Biochemist: What is the target?

Structural biologist: A CHAP domain-containing protein from Spirosoma, possibly just one domain of it. Our binder is a nanobody.

Biochemist: Here is the target sequence: MALFCRVLAQLLIIHTLAYGQAPRIGERRAVVAVAQQYIGVRETGENRGEPYRLFIQPYGYGPGTMWCGLFLHHCYTQAVIKHGVKGAALAANWGLPAKTIISRWGRQVAKRPPLAGDVALYRFGQSRICHVELILNWPSDEDYFWVIGGNTSNPANAKEEGVFAKRRLKKDCLVVNRIDFFN

And the starting nanobody: QVQLVESGGGLVQAGGSLTLSCVASGRTFSDYTFGWFRQAPGKEREFVAAILWVLDITNYADSVKGRFTISRDDAKNTVYLQMNSLKPEETAVYYCAAAKNGGLIRYGRSSYYWGQGTQVTVSS

Folding the sequences together gives this model.
Amino acid sequence: MALFCRVLAQLLIIHTLAYGQAPRIGERRAVVAVAQQYIGVRETGENRGEPYRLFIQPYGYGPGTMWCGLFLHHCYTQAVIKHGVKGAALAANWGLPAKTIISRWGRQVAKRPPLAGDVALYRFGQSRICHVELILNWPSDEDYFWVIGGNTSNPANAKEEGVFAKRRLKKDCLVVNRIDFFN
Amino acid sequence: QVQLVESGGGLVQAGGSLTLSCVASGRTFSDYTFGWFRQAPGKEREFVAAILWVLDITNYADSVKGRFTISRDDAKNTVYLQMNSLKPEETAVYYCAAAKNGGLIRYGRSSYYWGQGTQVTVSS
């Protein structure tokens, strides 16, 4: 009797955990919906203009601060989603081993692929993560995917920096989950 | 280049429903964010709804949220705006808009393609 009840309780727990891993789709859509409203915001002047006012100053930073992480912080905050990053201005702080979906060399290490609202992290040939972007999709049949990033170059004019949508190679990034409790 | 042709406008009673369509021609429909704007006489053109080119992520103006639904059918190169529970103050010319790989923006600057507009009149 006791052993049978324990096995049944363990099976229920396993079944519940599998269902409980459903992605927070509404929250992921909300973060993306915030981000897309800023596509085309551009740096101007030495103090960066509108990006400084929108993404840097409200979070207590000065105009010289790199803001790709702060853009993500802004998008999550406006969507009322806690991402759990300490010191979000530093791109490398967005990394989290326990929440990694795609590790170095493009290897998927989680049981699901990246989803909209996950975070892409880049080294761009450097030793540390130096850039982060919000993932829009991860098509199974393509080498590329879409992101929205801040503090990045305009695809139509490489001299401009701002908030832009871009295609990226899957193999060039790591991916972390900053929304769901589990991967 | 994309060309946009709206249809489905007309006269409707307050509380009624209307579906607008926007047929897009040109290359790569799937690369465009589409949206709807409206302009009442003597007022500035205002954002109504947008649907992102990646997934069916949508945005709505606060005034229409819960009553209007934007959708897209990539196989038909068509964007729809379902308008329910219409109010007289929603009388306006409704414009379809498109931005390649962009947002239909509240904050940024992008070049948009525009349709000719379709008149919606909501009677009391």

Where is the site?

Structural biologist: It spans the target's helical stretch from R29 to Y38, the following loop through R42, and nearby L136, W146, I148 and A165. The binder meets it with CDR2 and CDR3. Numbering is sequential along each chain, not by an antibody scheme. All structures and outcomes here are predictions, untested by experiment.

Biochemist: In CDR3, the binder's Y107 rests against the target's Q37 and Y38. Does Y107G improve affinity?

Structural biologist: No, predicted affinity drops. The binder can't be placed reliably, probably because glycine offers nothing to replace the ring's surface.

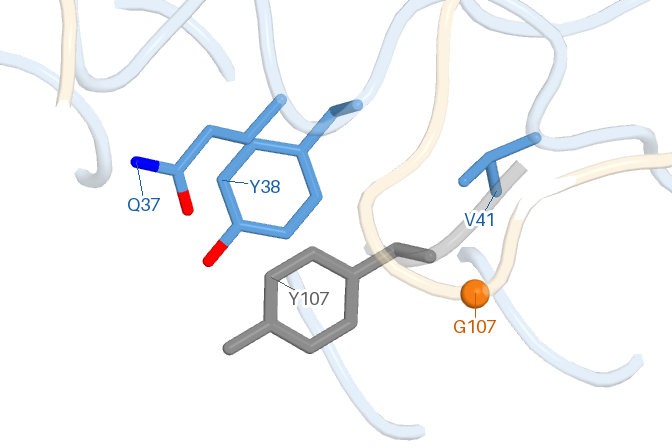
Y107G, overlaid on the earlier pose, near the target's Q37, Y38 and V41, with the old side chain gray, the new residue orange and the target blue. These views use one predicted model apiece and draw its polar contacts as dashes; the text follows the consensus of the predictions, so the two can differ.

Biochemist: In CDR2, W53 lies against the target's W146 and A165. Is the W53M variant stronger or weaker than the starting design?

Structural biologist: Weaker in the prediction, with an uncertain pose. Flexible methionine may be a poor substitute for a flat ring beside W146.

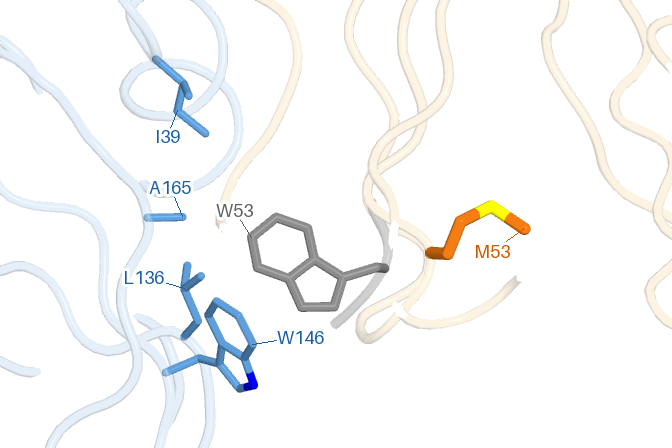
W53M with the target's I39, L136, W146 and A165.

Biochemist: Next door, L52 contacts the target's Q36. Would L52F be a step backward?

Structural biologist: No, a large predicted step forward, making this the current lead. F52 keeps Q36 and adds the target's V32, I39, L136 and I148, although the binder's V54 loses contact with N137 and W146. The ring seems to fill a hydrophobic pocket that leucine leaves partly empty.

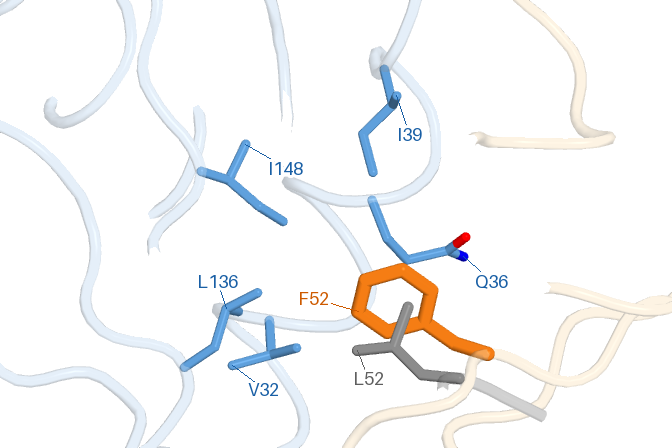
L52F among the target's V32, Q36, I39, L136 and I148.

Biochemist: L55's backbone hydrogen-bonds to the target's R29, I57 meets R29, V32 and A33, and CDR3's I105 grazes Q36 and Q37. Is combining L55W, I57L and I105V a downgrade?

Structural biologist: Yes, a large predicted downgrade. W55 keeps the bond and adds contacts with R28, R29, V32 and A116, but L57 loses R29, V105 makes no lasting contact, and F52 loses V32. The bulky tryptophan might unsettle CDR2, though no swap can be blamed individually.

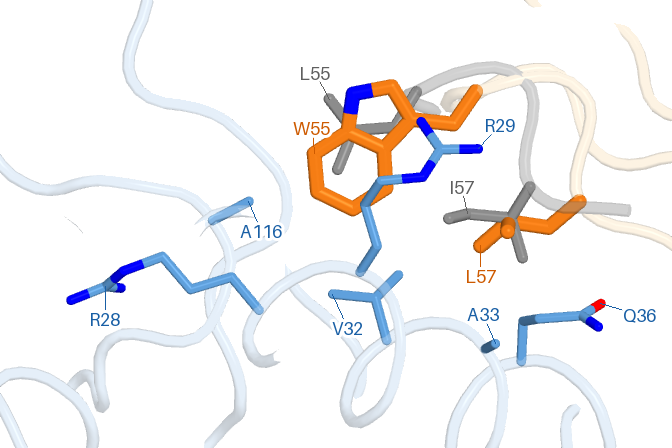
L55W and I57L near the target's R28, R29, V32, A33, Q36 and A116.

Biochemist: CDR3's G108 skims the target from Q37 to V41. Does G108N strengthen the hold?

Structural biologist: No, modelled binding weakens. N108 hydrogen-bonds to the target's R42 and Y107 gains G40 and V41, but the binder's R109 loses its backbone bond to R42. The trade apparently doesn't pay in this setting.

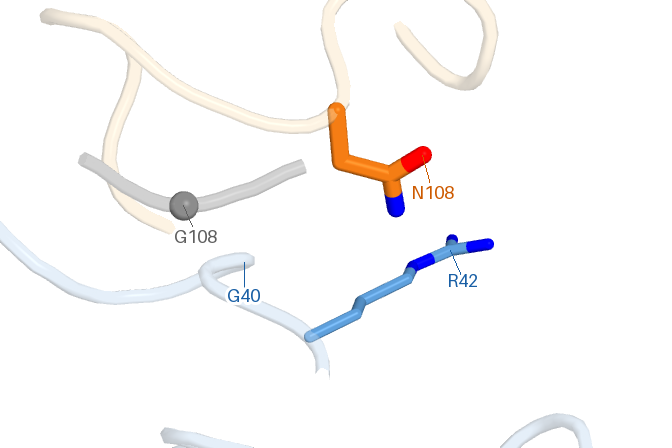
G108N beside the target's G40 and R42, with the old binder overlaid on the new pose.

Biochemist: At that same glycine, true or false: G108F would outperform the current lead.

Structural biologist: False, it is predicted to underperform badly. The ring finds no stable partner. The binder's N59 gains a hydrogen bond to Q36, but W53 loses A165 and R109 loses its bond to R42. Such bulk may disturb the loop's fit.

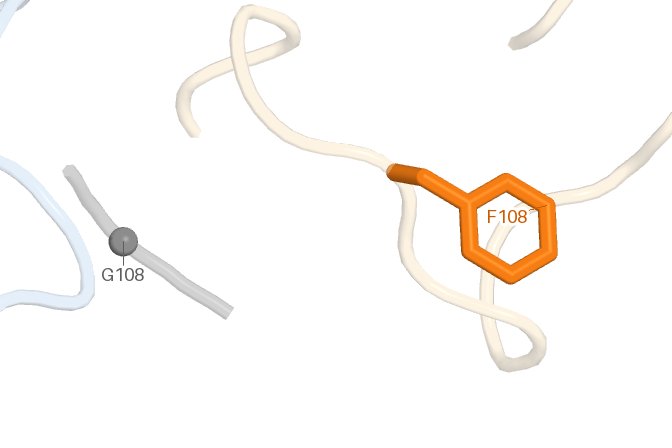
G108F, with the old binder overlaid on the new pose and no target residue close enough to draw.

Biochemist: CDR3's N101 leans on the target's W146. Does N101E improve affinity?

Structural biologist: No, computed affinity drops. E101 only brushes I39, W146 and A165. The binder's L55 gains I25, but F52 loses I39 and W53 loses A165. A charge probably suits this nonpolar patch poorly.

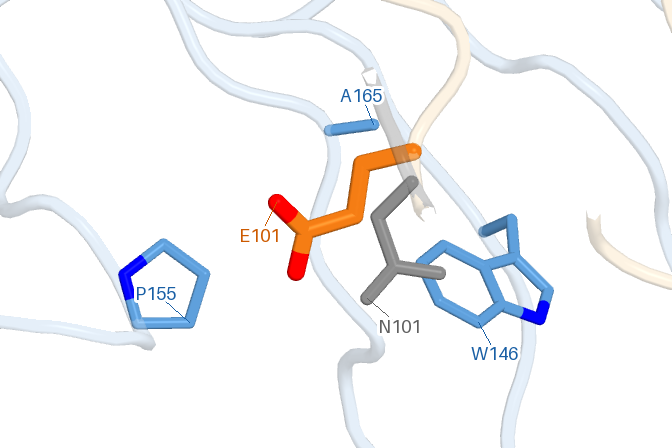
N101E near the target's W146, P155 and A165.

Biochemist: Back to W53, against W146 and A165. Is W53L stronger or weaker than the current lead?

Structural biologist: Much weaker, by prediction, and without a dependable pose. As with methionine, hydrophobicity alone seems insufficient.

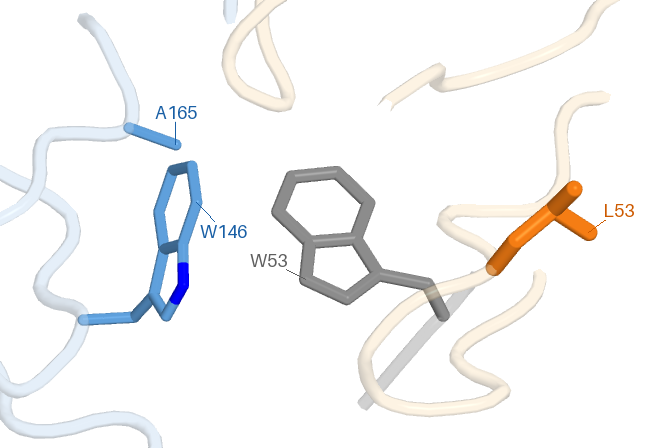
W53L beside the target's W146 and A165.

Biochemist: Would N101F, replacing the asparagine against W146, be a step backward?

Structural biologist: Yes, predicted binding worsens. F101 still meets W146, but W53 loses A165 and R109 loses its backbone bond to R42. Perhaps the new ring crowds the binder's W53, which shares that patch.

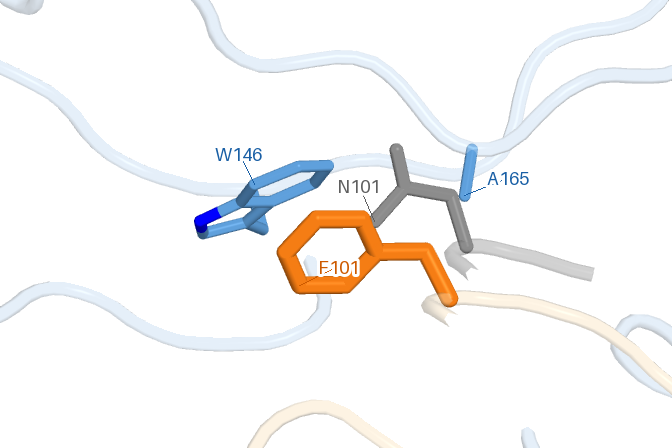
N101F beside the target's W146 and A165.

Biochemist: F52 sits among the target's V32, Q36, I39, L136 and I148. Is F52Y a downgrade?

Structural biologist: Yes, a large one in the prediction. The pose shifts, Y52 retains only Q36, and R109's backbone bond to R42 goes. The pocket likely has neither room nor a partner for the hydroxyl.

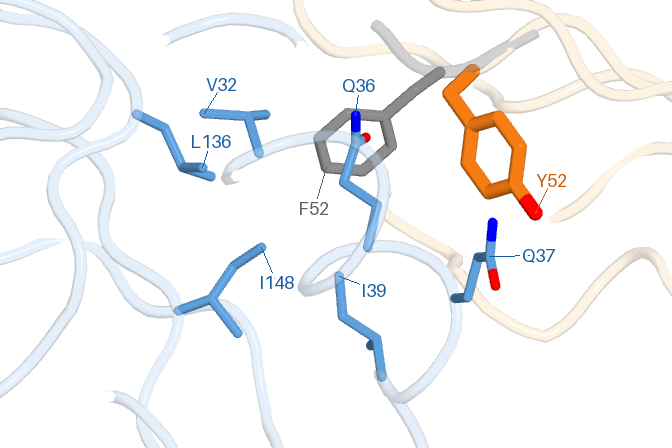
F52Y with the target's V32, Q36, Q37, I39, L136 and I148.

Biochemist: W53 and N101 share the target's W146, W53 also meets A165, and G108 skims Q37 to V41. Do W53F, N101Y and G108N together strengthen the hold?

Structural biologist: Yes, modelled binding strengthens, and this becomes the current lead. F53 keeps W146 and A165, Y101 meets W146, and N108 rests against R42. N59 bonds to Q36, and Y107 gains G40 and V41. R109 loses its bond to R42, but also moves away from that like charge. A smaller ring at 53 might make room for one at 101. Still, G108N alone fares worse and the other two aren't tested singly, so the credit belongs to the combination.

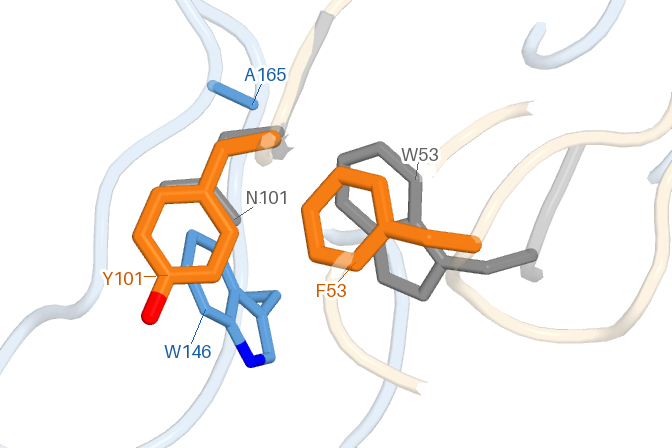
W53F and N101Y beside the target's W146 and A165.

Biochemist: Y107 now contacts the target's Y38, G40, V41, N47, E50 and L54, N108 meets R42, and S110 has no regular partner. True or false: Y107H, N108M and S110T together would outperform the current lead.

Structural biologist: False, they are expected to fall far short. H107 only grazes Q37 and G40, M108 has no lasting contact, T110 brushes I39 and G40, and N59 loses its bond to Q36. Losing tyrosine's broad footprint is a plausible cause, though not an isolated one.

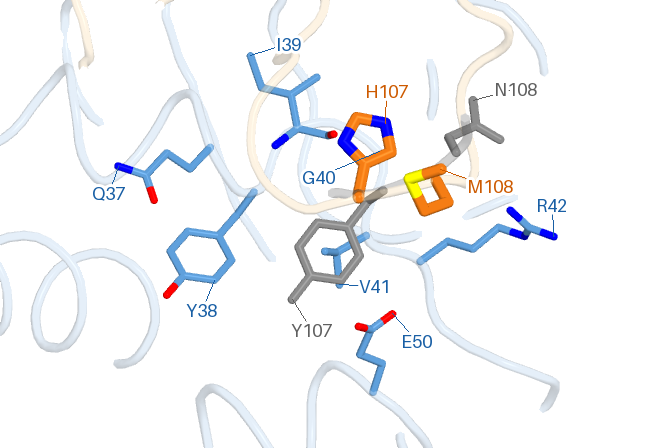
Y107H and N108M near the target's Q37 through R42 and E50.

Biochemist: F53 lies against W146 and A165. Does F53M improve affinity?

Structural biologist: No, predicted affinity drops sharply, and no trustworthy pose emerges. Again, this position seems to need an aromatic ring.

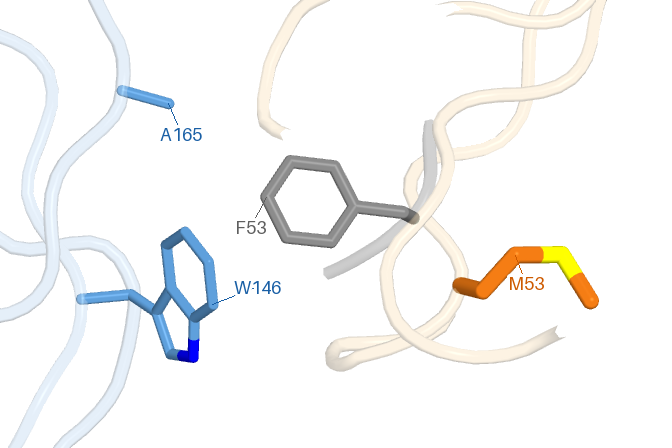
F53M beside the target's W146 and A165.

Biochemist: CDR2's T58 makes no consistent contact with the target. Is T58I stronger or weaker than the current lead?

Structural biologist: Weaker, as computed. I58 doesn't engage the target either, so the contacts don't explain the loss.

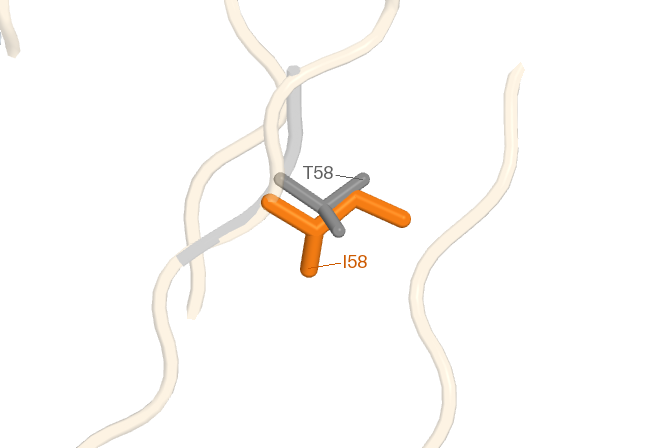
T58I, with no target residue close enough to draw.

Biochemist: Would T58E, at that same unengaged threonine, be a step backward?

Structural biologist: No, a predicted step forward, and it becomes the current lead. E58 only brushes the target's A33, but the binder's N59 gains a hydrogen bond to Q37, and G103's backbone gains one to Q36. The benefit may be indirect, through better seating of those residues.

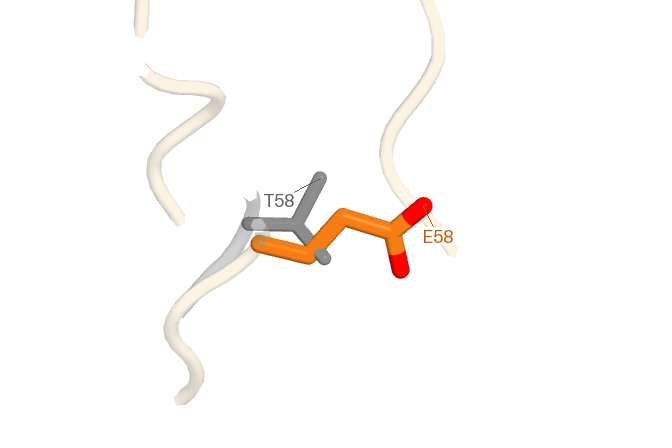
T58E, with no target residue near enough to be shown.

Biochemist: V54 contacts the target's L136, N137 and W146, Y101 meets W146, and Y107 covers Y38, G40, V41 and E50. Is combining V54D, Y101F and Y107H a downgrade?

Structural biologist: Yes, a severe predicted downgrade, leaving the pose in doubt. Putting a charge against L136 and W146 or shrinking the ring at 107 could each be costly, but the three swaps can't be separated.

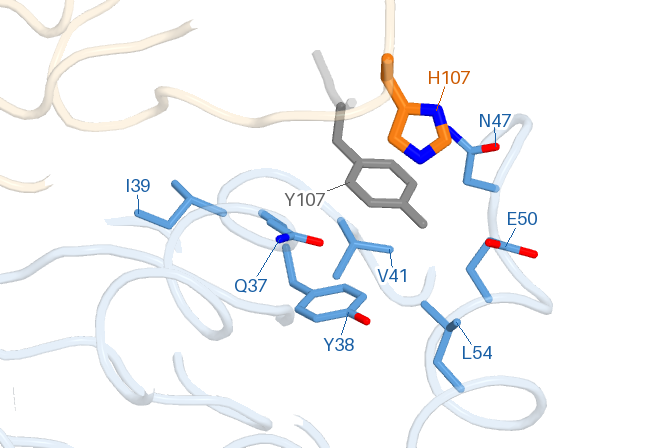
Y107H, overlaid on the earlier pose, near the target's Q37, Y38, I39, V41, N47, E50 and L54.

Biochemist: Which design is best overall?

Structural biologist: The one carrying L52F, W53F, T58E, N101Y and G108N. It is predicted to bind far better than the start, with a confidently modelled interface. Its sequence is: QVQLVESGGGLVQAGGSLTLSCVASGRTFSDYTFGWFRQAPGKEREFVAAIFFVLDIENYADSVKGRFTISRDDAKNTVYLQMNSLKPEETAVYYCAAAKYGGLIRYNRSSYYWGQGTQVTVSS

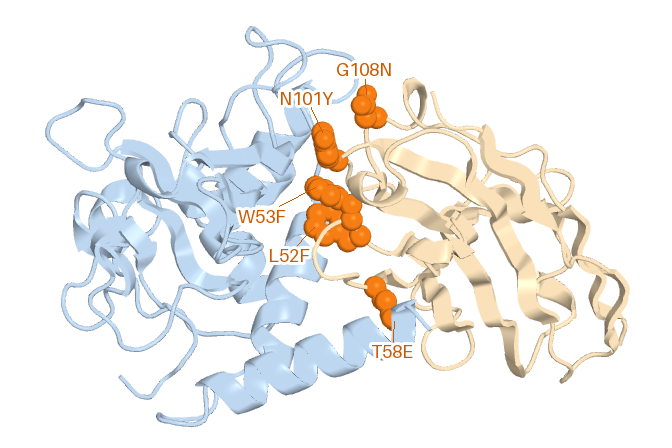
The final complex, with the target pale blue, the binder pale orange and side chains that differ from the start as orange spheres.

Biochemist: So what does this target want from a binder?

Structural biologist: The predictions favor phenylalanine at binder position 52, in the pocket formed by the target's V32, I39, L136 and I148. They favor an aromatic at 53 against W146 and A165, and tyrosine at 107 across Y38, G40, V41 and E50. Nonpolar V54, I57 and I105 fill out the interface, while N59 and the backbones of L55 and G103 hydrogen-bond to the target's helix. Glutamate helps at 58, perhaps indirectly. Y101 and N108 are supported only as a set with F53.

The predictions argue against a hydroxyl at 52, methionine or leucine at 53, isoleucine at 58, glutamate or a lone swap to phenylalanine at 101, smaller residues at 107, and bulky hydrophobic ones at 108.